The target was a DUF2492 family protein from Bacteroidota.

Target sequence: MQQITKGMNNIKHIHEVIFLIEKNNEQWTPEELIEAIGNTWGADVHFGACSGNAFPKENALNFLIDRQKVVLSEEAKVALHPSMQICGGHEGF

Starting nanobody (VHH), numbered sequentially along the chain: QWQLVESGGGLVQAGGSLRLSCTASGFTVSDFIMGWYRQTAGNEREWVAAIYLNGSTNYADSVKGRFTISRDNAKNTVYLQMNSLKPEDTAVYYCAAFRLYLRSSPGLRRYWGQGTPVTVSS

Predicted starting complex, target first:
């Protein structure tokens, strides 16, 4: 069993992936992004959002595209969506 | 004080061109994702074009091939070159800068200009 069974959880909020992309200047293809996620939080990292079940890192990009958080640039790099919004928790925007 | 000031809007005949300018003060445009957005009465603002920190660009499908975003770091200014204008491009155009701050509250900051109206007559 590769998944954790003893009470250790490797679950992050999906917004951490957006932050990783921005901090690293939108430099990654989809495949490079998955590798960077694994290098940052481990290969078994899962992500949660405001609702729904946690999901593995391989699903993160499609989730973010579907929610208009990220988009592929003309150079096929993962970039922040120009109309992105963040659910909950924020003021001054 | 952080400020974005748009200029260059006006009335133009269909098929014509306009160049919009957006000059920043209080911050450096190359440190932000800079974008152009537009809004018609009764509708939400829609994204039109973006230029990223690394200089890459992206466009809404409705303007690809007609609009070009560019950045002049020496003038701290972002431009939108709008060619082959159509009546459907009539809107108030807004410049915006944004950056994500997930680890420091509040997380996302987007700063807007005042808008510059564009009218395309048939």
């Amino acid at each position: 069993m590769q998944q954790i069974t003893k009470g250790m959880n490797n679950i992050k909020h999906i917004h951490e992936v957006i932050f990783l992309i921005e901090k690293n200047n939108e430099q990654w293809t989809p495949e490079e992004l998955i590798e960077a996620i694994g290098n940052t939080w481990g290969a078994d990292v899962h992500f949660g959002a405001c609702s729904g079940n946690a999901f593995p890192k391989e699903n993160a990009l499609n989730f973010l595209i579907d929610r208009q958080k990220v988009v592929l640039s003309e150079e096929a790099k993962v970039a922040l969506h120009p109309s992105m919004q963040i659910c909950g928790g924020h003021e001054g925007f | 004080q952080w400020q974005l000031v748009e200029s260059g809007g006006g009335l133009v005949q269909a098929g014509g061109s306009l160049r919009l300018s957006c000059t920043a003060s209080g911050f450096t445009v190359s440190d932000f994702i800079m974008g152009w957005y537009r809004q018609t009465a009764g509708n939400e603002r829609e994204w039109v074009a973006a230029i990223y920190l690394n200089g890459s660009t992206n466009y809404a499908d409705s303007v690809k091939g007609r609009f070009t975003i560019s950045r002049d770091n020496a003038k701290n200014t972002v431009y939108l070159q709008m060619n082959s204008l159509k009546p459907e491009d009539t809107a108030v155009y807004y410049c915006a800068a944004f950056r994500l701050y997930l680890r420091s509250s509040p997380g996302l900051r987007r700063y807007w200009g005042q808008g510059t109206p564009v009218t395309v007559s048939s």

All structures and effects on binding described here came from computational prediction, and none was measured in a laboratory.

The first variant, S56N in the binder's CDR2, ranked far lower than the starting design, which remained the reference (the best design so far). Serine had only grazed target E75, and with the larger asparagine the nanobody could not be placed reliably on the target. So faint an original contact did not explain so large a loss.

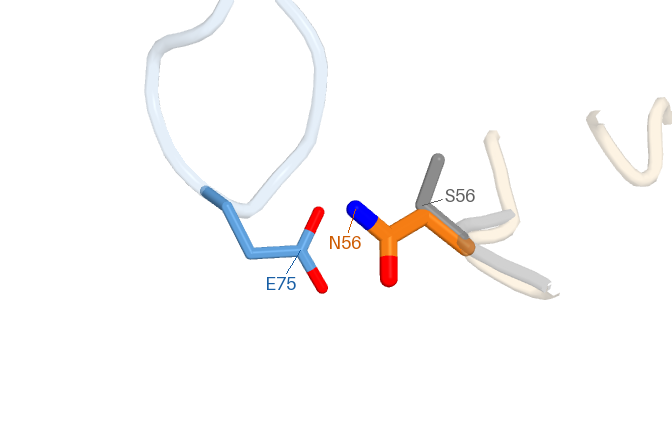
Binder S56N beside target E75, overlaid on the earlier pose, with the old side chain in gray, the new one in orange and the target in blue. These views use one predicted model apiece and draw its polar contacts as dashes; a bond that most other predictions lack is treated as absent in the text.

L100F, in CDR3, was predicted to weaken binding. The leucine had rested against target I18 and E22 in a helix, as well as L80 and I86, while its backbone hydrogen-bonded to E22. The phenylalanine variant had no dependable pose. Both side chains are hydrophobic, so the difficulty may have been fitting a broad, rigid ring into a space that suited leucine.

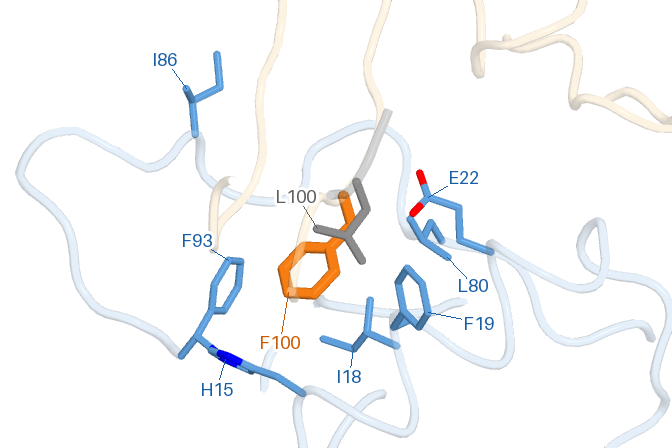
Binder L100F among target residues including I18, F19, E22, L80 and I86.

With R99K, also in CDR3, predicted affinity fell. Arginine had made only marginal contact with target E22, and the lysine variant's placement was uncertain. Because lysine kept the positive charge, arginine's reach or its flat, hydrogen-bonding guanidinium group may have mattered as well.

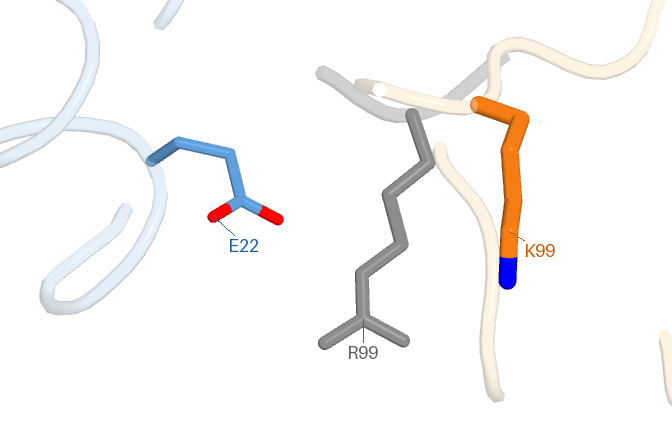
Binder R99K beside target E22.

The CDR3 replacement P106S was predicted to diminish binding greatly. Proline had no persistent contact with the target, and serine left the binding mode unresolved, so no lost contact accounted for the result. Proline restricts the backbone, and one possibility is that it held the loop in a useful shape.

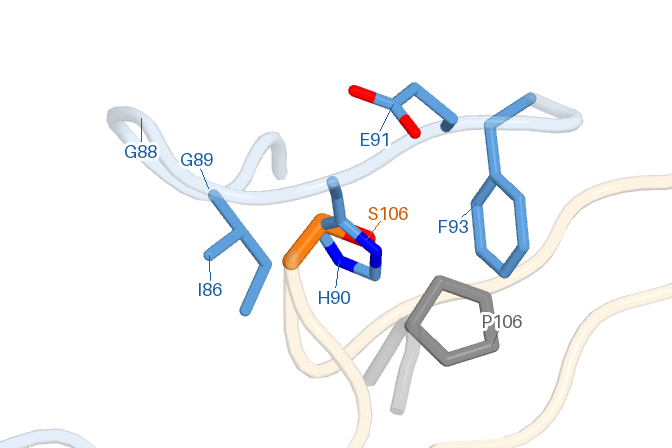
Binder P106S overlaid on the earlier pose, near target I86, G88 to E91 and F93.

P106I at the same position ranked lower than the reference. It too gave no trustworthy pose, although the penalty was smaller than with serine. Branched isoleucine limits backbone motion somewhat, so both results were compatible with a structural role for the proline ring.

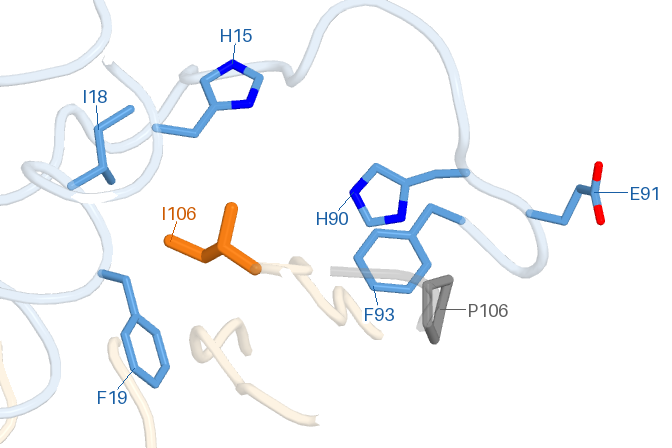
Binder P106I overlaid on the earlier pose, with target H15, I18, F19, H90, E91 and F93.

When F98T and Y101F were made together in CDR3, the modelled interface deteriorated sharply. Binder F98 had lain against target L80 and P82, whereas binder Y101 had only brushed target E22. The variant could not be docked with confidence. Losing the aromatic surface at position 98 was a plausible cause, but neither replacement was tried alone.

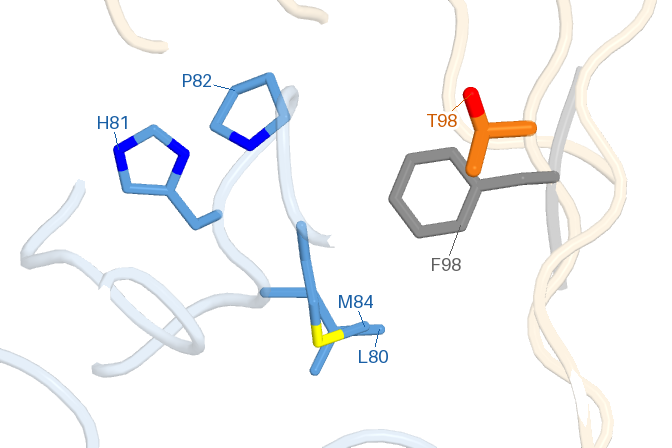
Binder F98T with target L80, H81, P82 and M84.

L53R, in CDR2, was predicted to strengthen binding, and this variant became the reference. Leucine had scarcely reached target N25. Arginine hydrogen-bonded to it and also lay along target E22, forming a salt bridge with its side chain and a hydrogen bond with its backbone. A long, positively charged donor appeared to suit this acidic, polar patch, enough to outweigh the loss of the backbone hydrogen bond from binder L100 to the same glutamate.

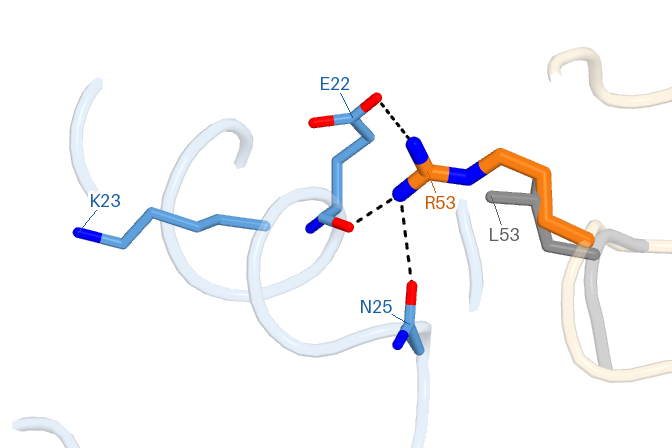
Binder L53R with target E22, K23 and N25.

Predicted affinity fell steeply with R110Q in CDR3. The arginine had hydrogen-bonded to the backbone of P82 and M84 in a target loop, and no reliable pose emerged without it. Glutamine can also donate hydrogen bonds, but it is shorter and neutral, and probably could not engage those backbone carbonyls in the same way.

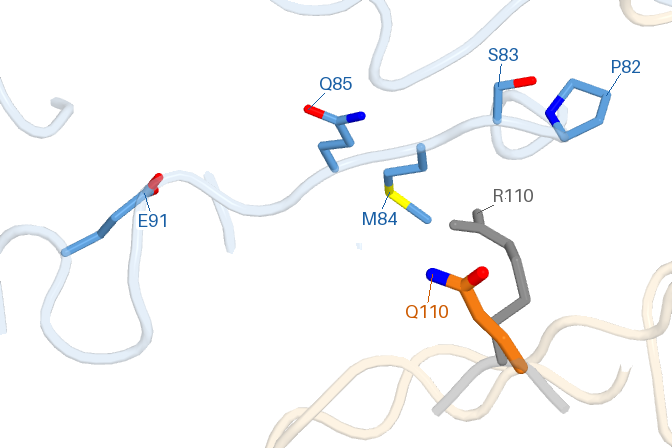
Binder R110Q with target P82 to Q85 and E91.

The pairing of Y59I in CDR2 with Y101P in CDR3 ranked higher, and both were carried forward. Binder Y59 had leaned on target E74, whereas I59 hydrogen-bonded to that residue through its backbone. Binder Y101 had no lasting contact in the reference, and P101 just grazed target F19.

Elsewhere, binder L100, R110 and W112 gained packing against target M84, S83 and F93, respectively, while binder N58 lost its packing against target S73. Proline may have stiffened CDR3 in a favorable shape, but the gain could not be assigned to either replacement alone.

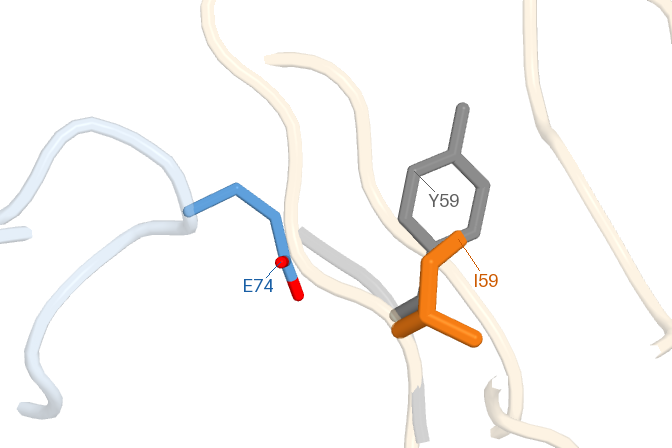
Binder Y59I beside target E74.

R99T was predicted to weaken binding relative to this new reference. The light touch on target E22 disappeared, and so did the packing of binder Y37 on target P82 and of binder L100 on target M84. These indirect losses suggested that arginine helped position other interface residues in a way that short, branched threonine could not.

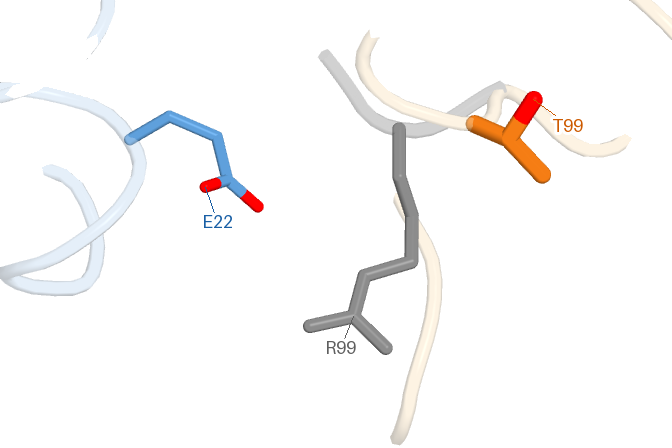
Binder R99T beside target E22.

T57N, in CDR2, left predicted affinity about the same and was not kept. Asparagine preserved the backbone-to-backbone hydrogen bond with target E74, although the backbone bond to target E75 was lost, as was the contact of binder W112 with target F93. A residue that interacts through its main chain can often tolerate a different side chain, which may have been the case here.

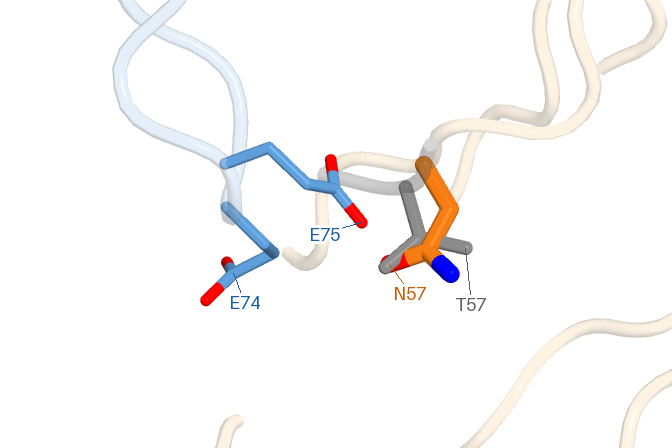
Binder T57N with target E74 and E75.

A variant combining I33R in CDR1 with R110Y in CDR3 ranked far lower. Binder I33 had made hydrophobic contact with target L80, while binder R110 had bonded to the backbone of target P82 and M84 and rested on S83. The new complex was too uncertain to interpret. Placing a charge against leucine and removing arginine's hydrogen bonds could each have been costly, and this variant did not separate them.

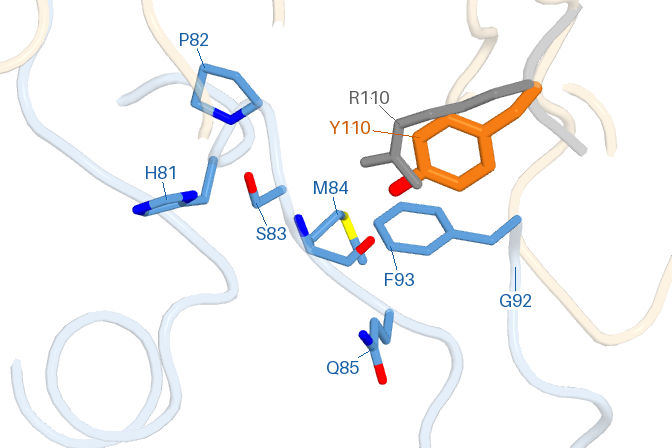
Binder R110Y overlaid on the earlier pose, with target H81 to Q85, G92 and F93.

On its own, R110L was predicted to diminish binding severely, again without a credible pose. Leucine's side chain cannot hydrogen-bond to the backbone of target P82 or M84. Taken with the glutamine result, this suggested that the target loop favored arginine's combination of length, charge and hydrogen-bond donors.

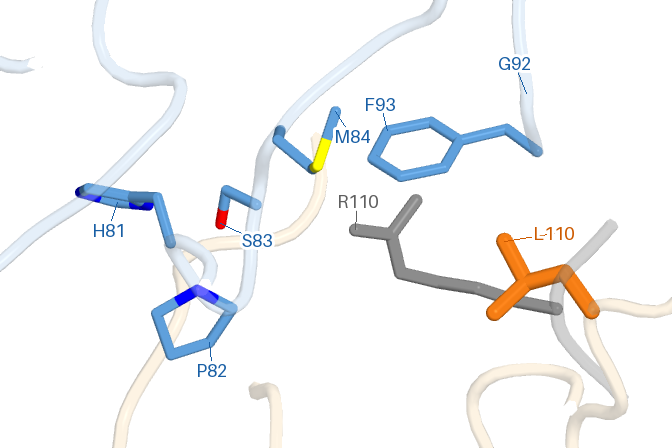
Binder R110L overlaid on the earlier pose, with target H81 to M84, G92 and F93.

The modelled interface deteriorated greatly with Y52N in CDR2. Tyrosine had packed against target E26 and A79 and hydrogen-bonded to the backbone of target L80, in a strand. The asparagine variant had no well-defined placement. Although polar, asparagine probably lacked both the surface to replace the ring and the length to reach that backbone.

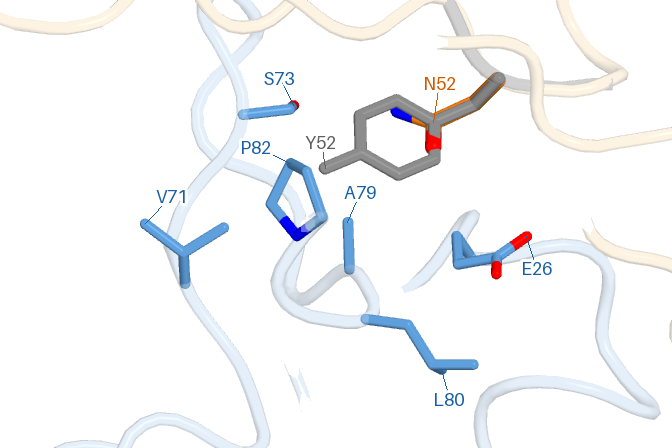
Binder Y52N overlaid on the earlier pose, among target residues including E26, A79 and L80.

L108F, in CDR3, ranked lower than the reference. Leucine had sat against target I86, but phenylalanine found no stable partner. Packing was also lost between binder R110 and target S83 and between binder W112 and target F93. The bulkier ring may have shifted this end of CDR3 away from the target.

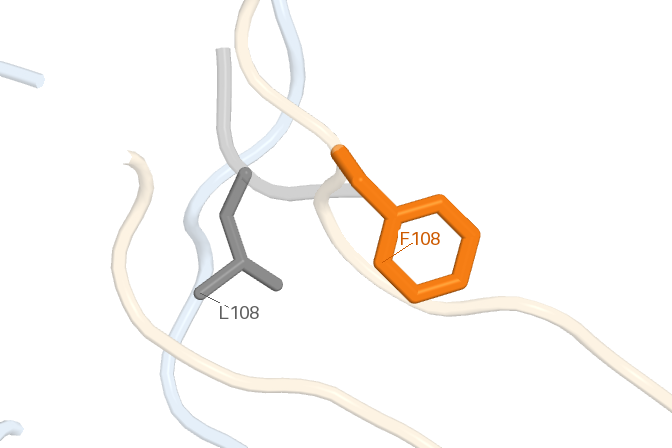
Binder L108F, with the old binder overlaid on the new pose and no target residue close enough to draw.

Reversing a charge with R99E made predicted affinity fall sharply. The slight contact with target E22 vanished, binder Y37 stopped packing on target P82, and binder L100 lost contact with target I18 and M84. Repulsion from target E22 may have added to the cost of removing arginine, which would explain why glutamate fared worse against its reference than lysine or threonine had.

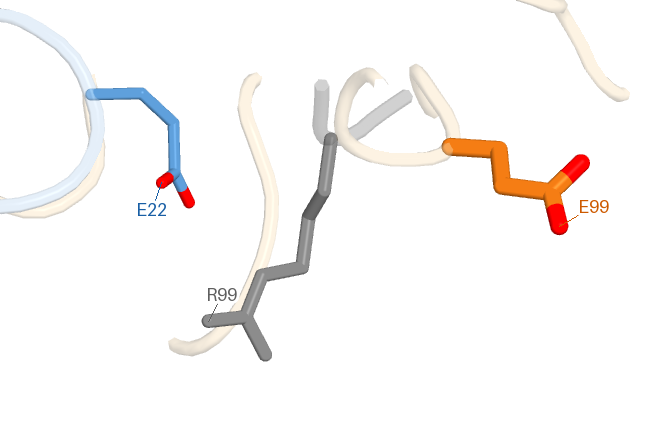
Binder R99E beside target E22.

N54S, in CDR2, was predicted to weaken binding substantially. Asparagine had hydrogen-bonded to the backbone of target N25 and E26, whereas the shorter serine hardly reached E26. Binder R53 also lost its salt bridge to target E22, and binder L100 came away from target I18 and M84. New contacts from binder L102 to target F19 and E22 did not compensate, suggesting that the asparagine had helped anchor the surrounding interface.

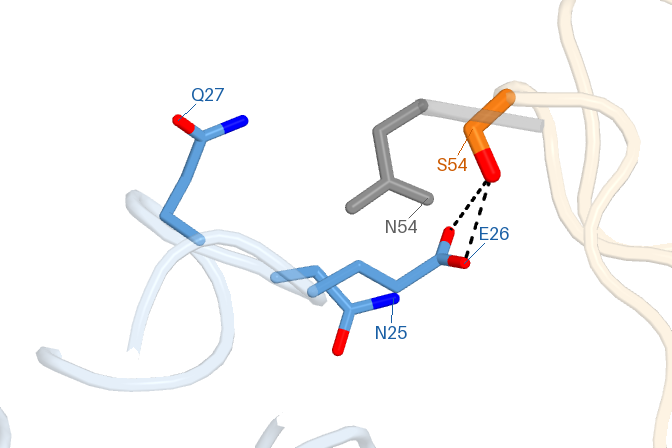
Binder N54S with target N25, E26 and Q27.

S56N, now made on the reference carrying L53R, Y59I and Y101P, was predicted to boost binding greatly and was kept. Serine and asparagine both packed against target E75, so the contacts did not explain the gain. The same replacement had ranked far lower in the starting design. The intervening changes may have seated CDR2 so that the larger amide fitted, and the reversal showed how much a predicted outcome could depend on the rest of the sequence.

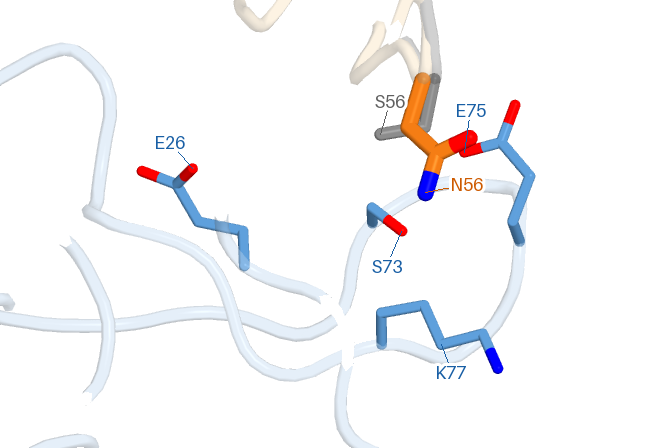
Binder S56N with target E26, S73, E75 and K77.

With R53F, the variant ranked far lower than the updated reference. Phenylalanine still lay against target E22, but it could form neither the salt bridge nor the hydrogen bonds to target E22 and N25. A new main-chain hydrogen bond between binder L108 and target I86 did not make up the difference. As with the original leucine, nonpolar bulk seemed a poor match for this polar site.

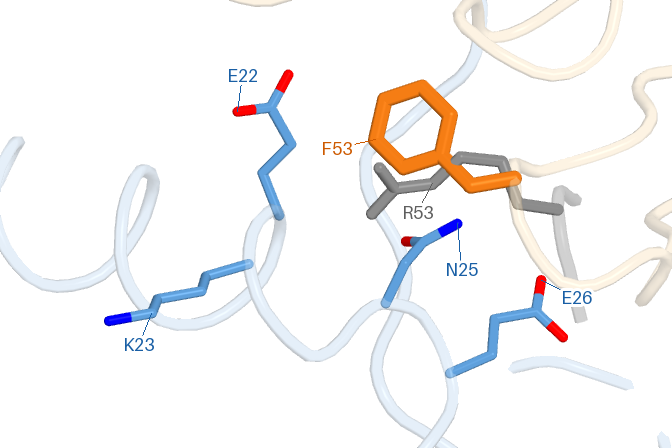
Binder R53F with target E22, K23, N25 and E26.

The best design overall carried L53R, S56N, Y59I and Y101P. It ranked far higher than the starting design, and its interface was predicted with confidence.

Final sequence: QWQLVESGGGLVQAGGSLRLSCTASGFTVSDFIMGWYRQTAGNEREWVAAIYRNGNTNIADSVKGRFTISRDNAKNTVYLQMNSLKPEDTAVYYCAAFRLPLRSSPGLRRYWGQGTPVTVSS

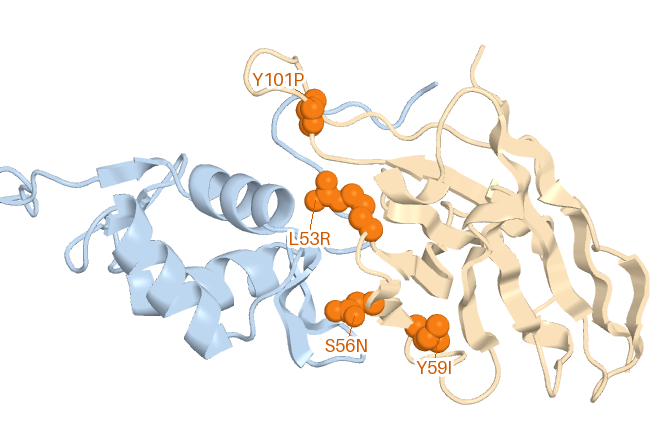
The whole final complex, with the target in pale blue, the binder in pale orange and the side chains that differ from the start as orange spheres.

Overall, the predictions favored a binder that covered the target's hydrophobic surface with side chains of suitable shape. Binder Y37, W47, A50 and F98 surrounded target P82, binder I33 met target L80, and binder L100 spanned from target I18 and F19 to L80 and M84. Leucine was preferred to phenylalanine at binder positions 100 and 108, while the other residues in this group were never varied alone.

Around that core, the predictions favored side chains able to reach the target's backbone: tyrosine at binder position 52, asparagine at 54 and arginine at 53 and 110. Positive charges complemented the target's glutamates, with binder R53, K64, R103 and R110 pairing with target E22, E74, E16 and E91, respectively. Binder I59 and P101 were favored as a pair, and N56 only once they and R53 were present.

The changes to avoid, according to the predictions, were shortening those hydrogen-bonding side chains, making binder positions 53 or 110 nonpolar, and placing a negative charge at 99. Binder R99 and P106 were also best retained, even though they made little or no direct contact with the target.